# Tuning a minibinder against a TOBE domain

The starting design is a 91-residue minibinder that lays one strand alongside a strand of its target and rests two helices against the neighbouring surface. The target is a TOBE domain-containing protein from Methylococcaceae, possibly a single domain of it. All structures and binding outcomes here are computed predictions, with no measured affinities behind them.

Target sequence: MQLSTRNQWQGIVKAINHGSIVSEVTLEISPEVTVISIVSKAAVEALGLKVGSKAYALMKSTEVTLAVD

Starting design: SVHIAFIEAKKGGRLKNAQMAISQEIIIAYFREFVEEVGDYRGLYEELRRFLYRRLDKIEREGASPDLVRRARAIADRAFARIRAEVDAAQ

Predicted starting complex, target first:
């Protein structure tokens, strides 16, 4: 599969919260920046993701929403 | 593949910024893509809602902008209402 996204953030999986069908993966990009992704449990299993895994968050530019406090 | 994602920035253990890559279209597309794989419309609907709203509750407790959280909840509410209609129609 060819990726067309312009935003790729590499990080380390710090936590995975499993439900029956859905998993929440916490990806630490840096000590101060975290991406939390809600994905299927099947995808987590197929990719072999575990705490400590190196992984990428892939986001299209049109899907990024900027916000400030 | 479609992803539902939150980007959180913290300094000194405090939430400084939170961003969401969500929209009604993203949430609905995620549901449609994966429900055929798992074959459990209601189960996926319930778990997806649980994880998403739990995350929104968490960032609210951690000090995310009230306007950000309100808009995110409204987006989720609308998306899940449409997904609920698909779940009901599938029965």
């Amino acid at each position: 599969m060819q990726l067309s996204t312009r935003n790729q953030w590499q990080g380390i999986v710090k936590a995975i919260n499993h439900g029956s069908i859905v998993s929440e993966v916490t990806l630490e990009i840096s000590p101060e920046v975290t991406v939390i992704s809600i994905v299927s449990k099947a995808a987590v299993e197929a990719l072999g993701l575990k705490v400590g895994s190196k992984a990428y968050a892939l986001m299209k530019s049109t899907e990024v929403t900027l916000a400030v406090d | 593949s479609v992803h539902i994602a939150f980007i959180e920035a913290k300094k000194g253990g405090r939430l400084k910024n939170a961003q969401m890559a969500i929209s009604q279209e993203i949430i609905i597309a995620y549901f449609r893509e994966f429900v055929e794989e798992v074959g459990d419309y209601r189960g996926l609907y319930e778990e997806l809602r649980r994880f998403l709203y739990r995350r929104l509750d968490k960032i609210e407790r951690e000090g995310a902008s009230p306007d950000l959280v309100r808009r995110a909840r409204a987006i989720a509410d609308r998306a899940f209402a449409r997904i609920r209609a698909e779940v009901d129609a599938a029965q």

On the binder's first strand, Ile4, Phe6, Glu8 and Lys10 make backbone hydrogen bonds with target Ile38, Ile36, Thr34 and Glu32. The second strand lies near the target's C-terminal end, and the first helix meets target Ile21, Val39 and Ser40. From the second helix, Glu47 faces the target's Gly19 to Val22 turn, while Phe51 and Arg55 cover the adjacent sheet.

Each candidate is made from, and compared with, the reference: the best design so far, initially the starting design. Mutations are always in the binder.

## 1. N17V

Say we engineer N17V into the binder. Gain, loss or no real change in predicted binding?

Result: No real change. Binder Asn17, on the second strand, hydrogen-bonds to the backbone of target Ala67. Valine's side chain cannot do so and only grazes that residue, while binder Gln19 picks up contact with target Val64. The hydrogen bond appears dispensable, and the reference stays.

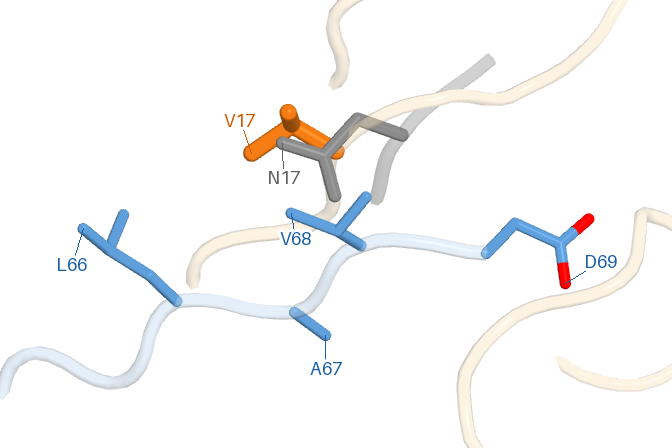
N17V, with the old side chain in gray, the new one in orange and target Leu66 to Asp69 in blue. Here and below, any dashes link polar atoms that lie close in one sampled model; the text goes by what most predictions agree on, which may be fewer bonds.

## 2. A5P

Would the binder be expected to bind better or worse after A5P?

Result: Neither; it should be similar. Binder Ala5, on the first strand, only skims the target. Proline rests against target Met59, but the second strand loses its contacts with target Leu66 and Ala67. These shifts may cancel, and the mutation is not kept.

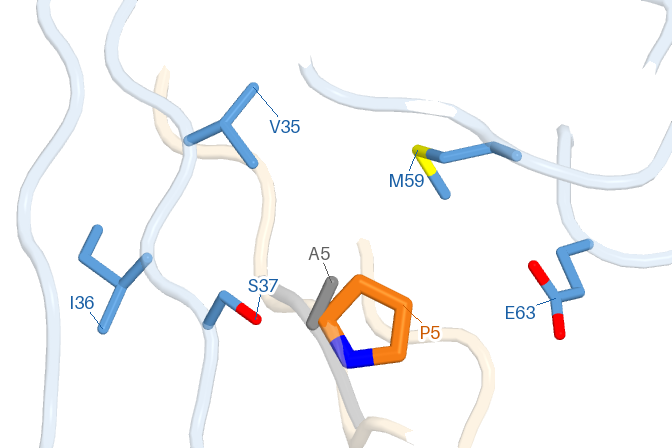
A5P beside target Val35, Ile36, Ser37, Met59 and Glu63.

## 3. K10E/Q19S/G43Y

True or false: compared with the reference, K10E/Q19S/G43Y changes predicted binding very little.

Result: False; it deteriorates. The mutations put a negative charge beside target Glu32, shorten the side chain lying against target Leu66, and add a bulky ring near target Ile21. The candidate cannot be placed reliably on the target, so its contacts cannot tell us which change matters.

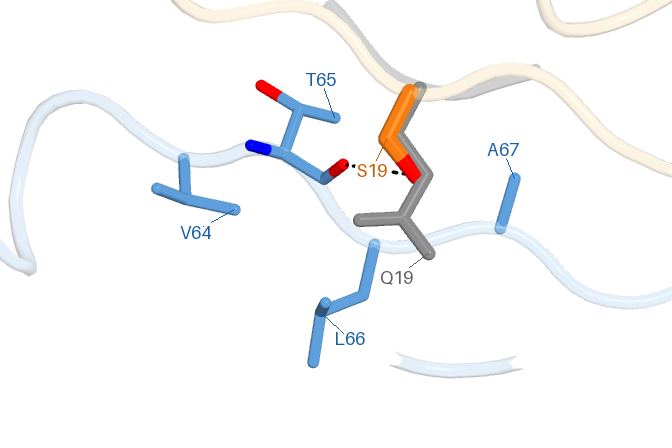
Q19S near target Val64 to Ala67.

## 4. K16Y/E47D/F51R

Suppose we introduce K16Y/E47D/F51R. Is the prediction a gain, a loss or no real change?

Result: A large loss, with no dependable binding geometry. Binder Lys16 is peripheral, but Glu47 hydrogen-bonds to the backbone of target Ser20, Ile21 and Val22, and binder Phe51 covers target Val22 and Ile38. Shortening the acid while putting a charge on that hydrophobic patch plausibly unseats the second helix.

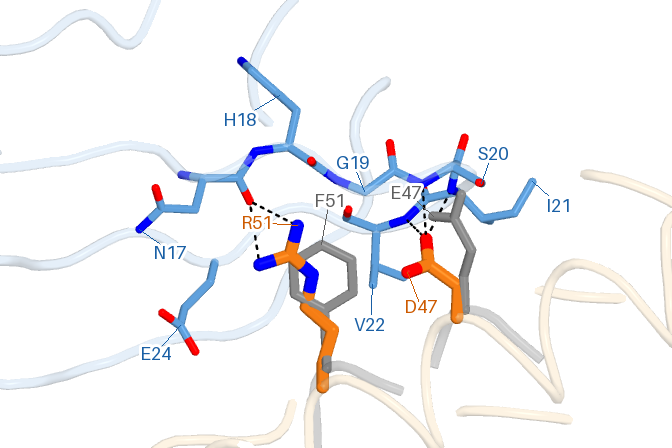
E47D/F51R with target Asn17 to Val22 and Glu24.

## 5. R55V

Is modelled binding better or worse after R55V?

Result: Neither; it is about the same. Binder Arg55 forms a salt bridge with target Glu24 and leans on target Ile36. Valine touches both, as well as target Ile38, and binder Arg54 takes over the salt bridge, which may explain the tolerance. The reference keeps Arg55.

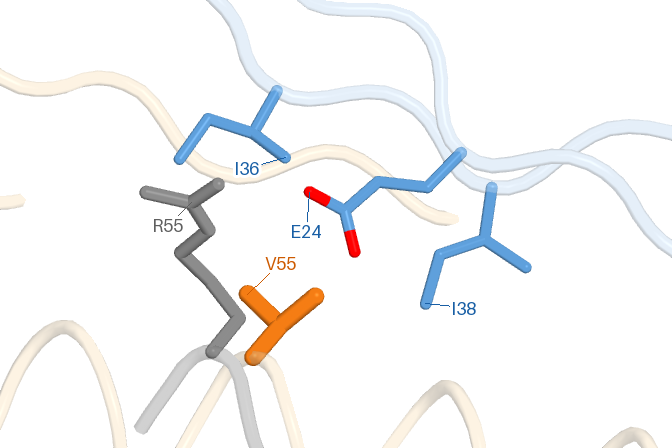
R55V facing target Glu24, Ile36 and Ile38.

## 6. I7V/A9E/E47H

True or false: I7V/A9E/E47H makes little difference to computed binding.

Result: False; it deteriorates sharply, and the binder's position becomes uncertain. Valine trims the side chain that meets target Trp9 and Met59, the new glutamate sits near target Glu32, and histidine replaces the carboxylate at the target's turn. That last change is a likely contributor, though it is not isolated here.

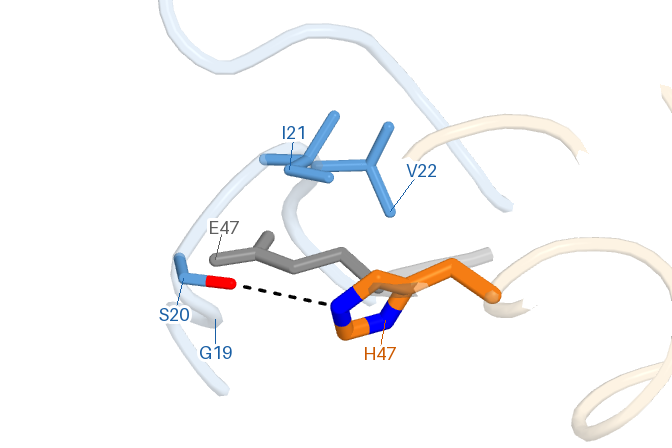
E47H at target Gly19 to Val22.

## 7. I7V/K16H/F51N

Say we build in I7V/K16H/F51N. Should we expect a gain, a loss or no real change?

Result: A predicted loss. No trustworthy complex emerges, so only the old contacts guide us. A small, polar asparagine seems a poor substitute for binder Phe51 over target Val22 and Ile38, but the shorter Val7, or His16 near target Asp69, may share the cost.

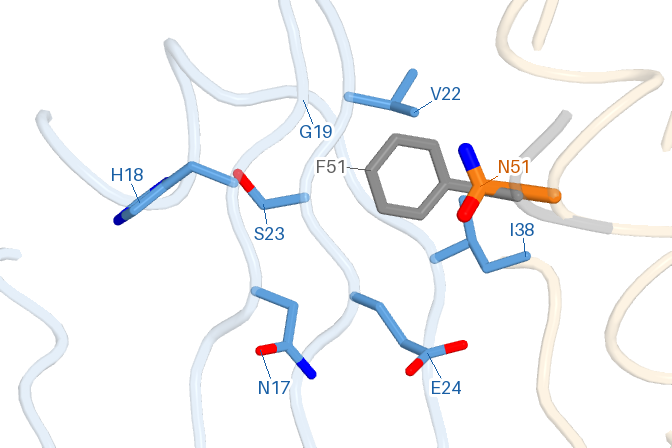
F51N among target Asn17, Gly19, Val22, Glu24 and Ile38.

## 8. E8Q/E47L/F51P

Would predicted binding be better or worse after E8Q/E47L/F51P?

Result: Far worse, with no settled arrangement on the target. Glutamine could in principle keep the backbone pairing of binder Glu8 with target Thr34. Leucine, however, cannot reproduce the side-chain hydrogen bonds of binder Glu47, and proline both removes the Phe51 ring and may distort the second helix.

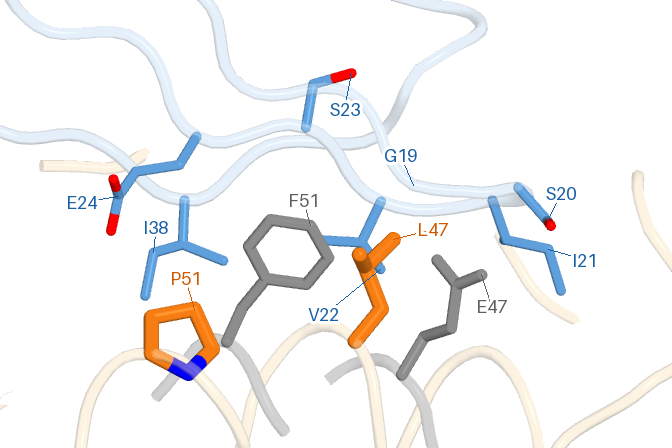
E47L/F51P laid onto the earlier design's pose, beside target Gly19 to Glu24 and Ile38.

## 9. Q19F/F51L/R55H

True or false: Q19F/F51L/R55H leaves modelled binding nearly unchanged.

Result: False; it deteriorates. Phenylalanine adds bulk beside target Leu66, leucine offers less surface than binder Phe51, and a mostly neutral histidine is a poorer partner for target Glu24 than arginine. The second helix may lose its fit, but the complex is too uncertain to confirm that.

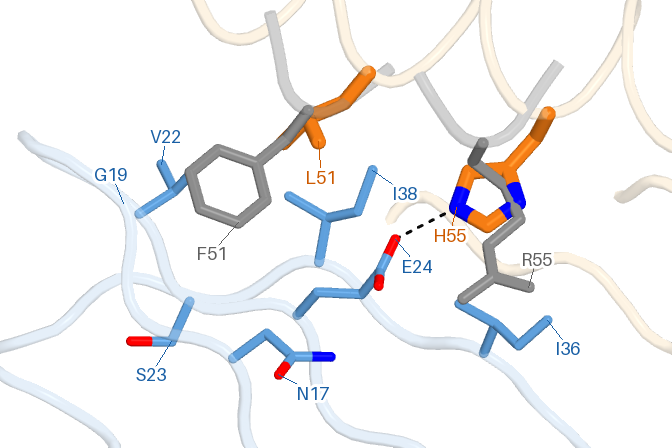
F51L/R55H over target Asn17, Val22, Glu24, Ile36 and Ile38.

## 10. N17Y

Say we make N17Y. Gain, loss or no real change in computed binding?

Result: No real change. Tyrosine lies against target Ala67 and hydrogen-bonds to the backbone of target Thr65 instead. Binder Gln19 trades target Leu66 for Val64 and bonds to the backbone of target Glu63 and Thr65. This edge seems to accept several arrangements equally, and the reference stays.

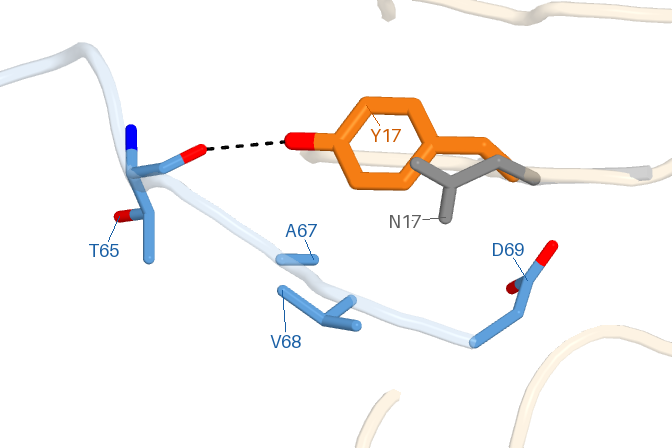
N17Y near target Thr65, Ala67, Val68 and Asp69.

## 11. E47W

Should the binder bind better or worse after E47W?

Result: Far worse, the prediction says. This mutation alone leaves the binder without a reliable placement. The carboxylate of binder Glu47 is well suited to accepting hydrogen bonds from backbone amides in the target's turn. Tryptophan cannot fill that role, which probably explains the loss.

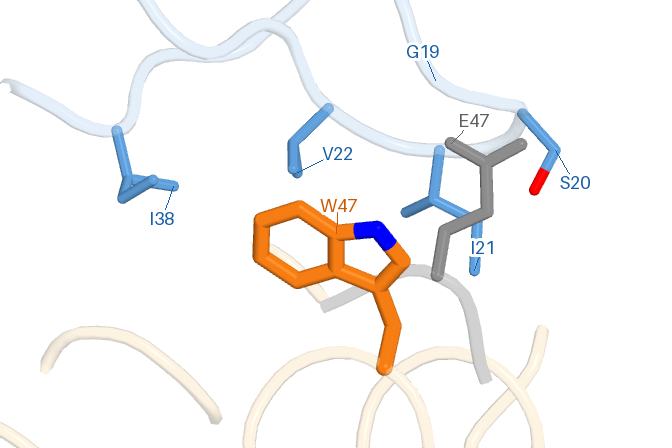
E47W beside target Gly19 to Val22 and Ile38.

## 12. F34L

True or false: compared with the reference, F34L changes predicted binding very little.

Result: False; it improves. On the first helix, leucine contacts target Ser40 just as phenylalanine does. Binder Tyr30 shifts a hydrogen bond from the backbone of target Val39 to that of Ile38, and binder Gln19 leaves target Leu66. The smaller side chain may let the helix settle, though the contacts offer no clear explanation. F34L is carried forward as the reference.

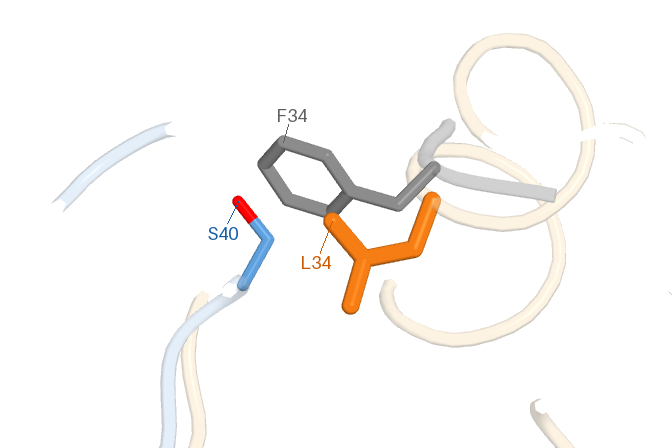
F34L next to target Ser40.

## 13. I4V/L48F/R54F

Suppose we add I4V/L48F/R54F. Gain, loss or no real change in modelled binding?

Result: Loss. Binder Val4 lacks the backbone pairing and packing that isoleucine has with target Ile38. Binder Phe48 now reaches that residue, while Phe54 finds no lasting partner. Binder Tyr30 also lets go of target Val39 and Ser40. New contacts from binder Ala21 and Glu37 apparently do not compensate.

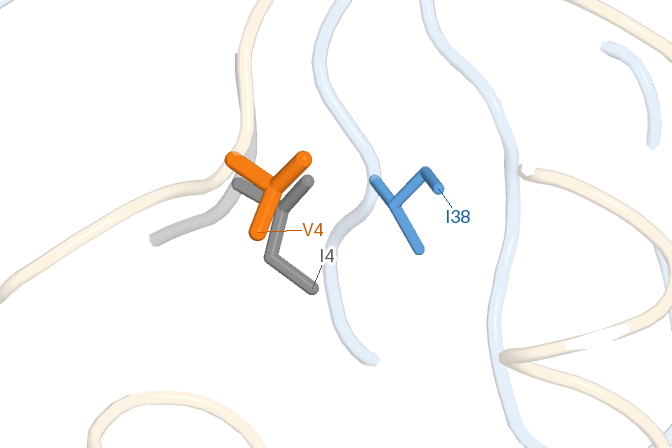
I4V next to target Ile38.

## 14. I4V/A21S/E47D

Would computed binding be better or worse after I4V/A21S/E47D?

Result: Worse, apparently. Binder Val4 again loses the pairing with target Ile38, and binder Tyr30 loosens, although Ser21 bonds to the backbone of target Glu63. The shorter Asp47 keeps the hydrogen bonds to the turn's backbone, but loses packing with target Ile21 and the bond to the side chain of target Ser20. Either the strand or the helices could be responsible.

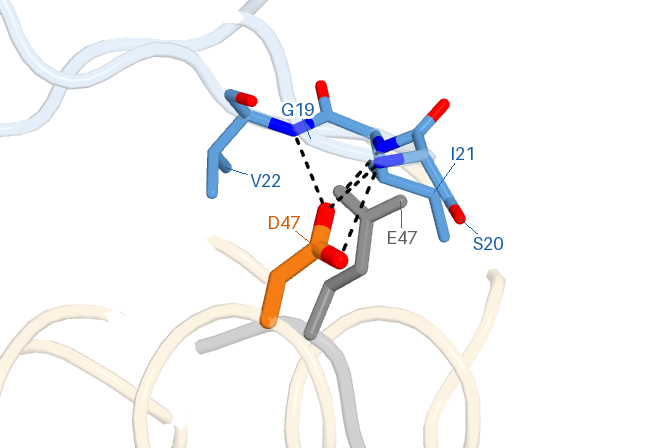
E47D at target Gly19 to Val22.

## 15. F6M/I7N/L34F

True or false: F6M/I7N/L34F has little effect on predicted binding.

Result: False; it deteriorates. Binder Met6 loses the backbone pairing with target Ile36, and polar Asn7 gives up the hydrophobic contact with target Trp9 and Met59. A loosened first strand is a plausible cause, but the candidate also undoes the favorable F34L.

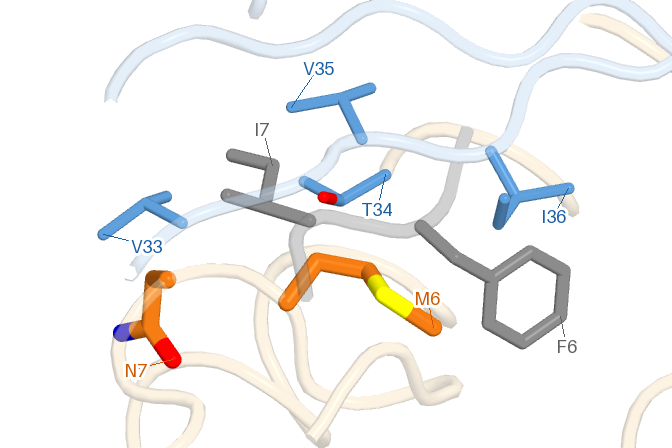
F6M/I7N beside target Val33 to Ile36, with the old binder laid onto the new pose.

## 16. E47I

Say we engineer in E47I. Is a gain, a loss or no real change expected?

Result: A large predicted loss, with no well-defined complex. Isoleucine is much smaller than tryptophan yet fares similarly, so excess bulk is unlikely to be the shared problem. Both remove the carboxylate that binder Glu47 offers to the target's turn.

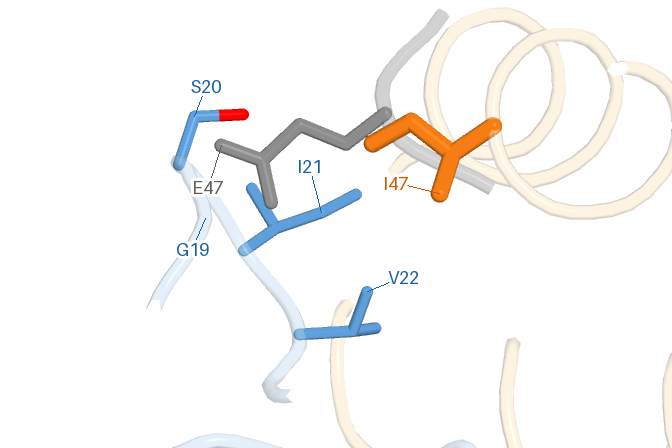
E47I at target Gly19 to Val22.

## 17. Y30L/G43E/L44V

Would the binder be predicted to bind better or worse after Y30L/G43E/L44V?

Result: Far better. Binder Leu30 exchanges tyrosine's hydrogen bonds for hydrophobic contact with target Ile38, which binder Ile4 no longer packs against. Binder His3 gains a hydrogen bond to target Ser37 and contacts with target Val39 and Val64. Binder Glu43 and Val44 only brush target Ile21. Repacking around Leu30 may explain the gain, but no mutation is isolated. All three join F34L in the reference.

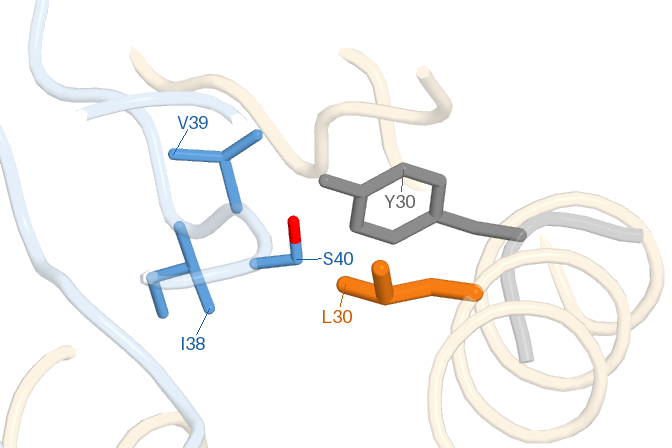
Y30L beside target Ile38, Val39 and Ser40.

## 18. I7V/L30M/F51L

True or false: I7V/L30M/F51L hardly alters modelled binding.

Result: False; it deteriorates greatly. Binder Val7 still meets target Trp9 and Met59, and binder Met30 reaches target Ile38 and Val39. Leu51, however, retains only target Val22 from the broad patch under phenylalanine, and binder His3 shifts away from target Val64 to Leu66. The missing ring is the likeliest cause, though not a proven one.

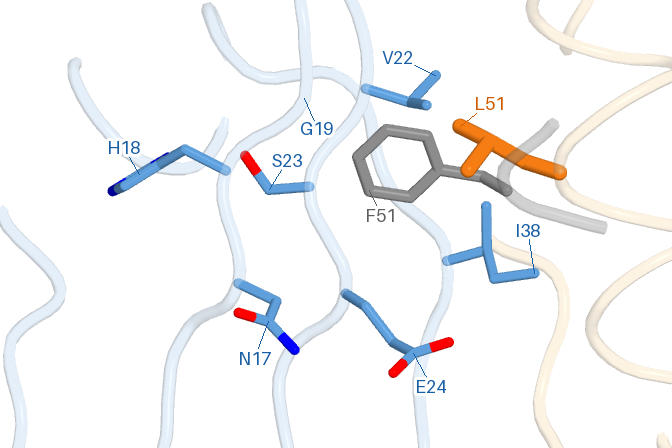
F51L among target Asn17, Gly19, Val22, Glu24 and Ile38.

## 19. L34W

Say we introduce L34W. Gain, loss or no real change in predicted binding?

Result: A large loss. Binder Leu34 sits against target Ile21 and Ser40, whereas tryptophan spreads over target Val22 and Ile38 to Ser40. Binder Glu43 and Glu47 gain hydrogen bonds to target Ser20, but binder His3 loses its bond to target Ser37, and binder Phe6 its packing with target Ile36. The large ring may wedge the interface out of shape despite touching more of it.

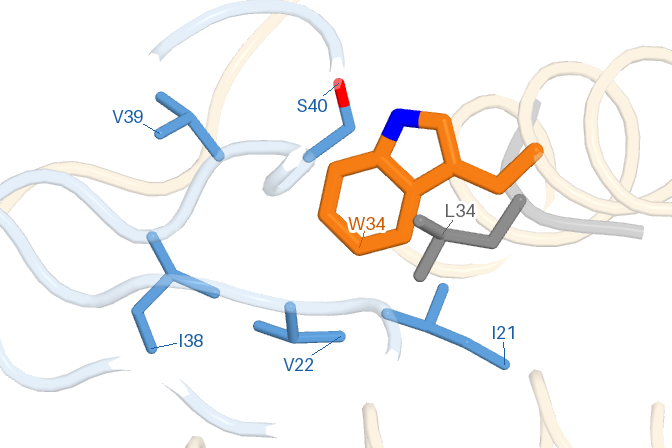
L34W among target Ile21, Val22 and Ile38 to Ser40.

## What this target wants from a binder

The best design overall is candidate 17, which carries Y30L/F34L/G43E/L44V and is predicted to bind far better than the start, with a confidently modelled interface.

Final design: SVHIAFIEAKKGGRLKNAQMAISQEIIIALFRELVEEVGDYREVYEELRRFLYRRLDKIEREGASPDLVRRARAIADRAFARIRAEVDAAQ

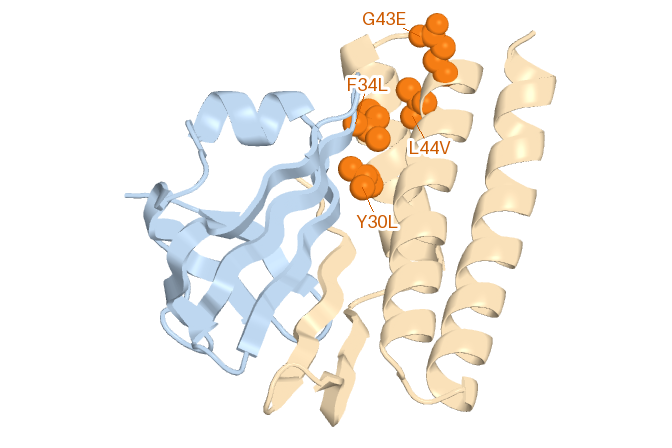
The final complex, with the target pale blue, the binder pale orange and the side chains that differ from the start as orange spheres.

The predictions favor a binder strand paired with target Glu32 to Ile38 through binder positions 4, 6, 8 and 10, with a hydrophobic residue at 7 against target Trp9 and Met59. On the second helix, they favor glutamate at 47 to meet the backbone of target Ser20 to Val22, and phenylalanine at 51 to cover the patch beside it. The case for Glu47 rests on single mutations, whereas Phe51 is only replaced alongside other changes.

On the first helix, leucine at 34 is preferred to either aromatic residue tried. Leucine at 30, against target Ile38, is favored as part of a set with Glu43 and Val44. Binder positions 5, 17 and 55 tolerate the single mutations tested without a predicted gain.

The predictions disfavor hydrophobic residues at 47 and tryptophan at 34, along with combinations that remove the ring at 51 or loosen the strand pairing.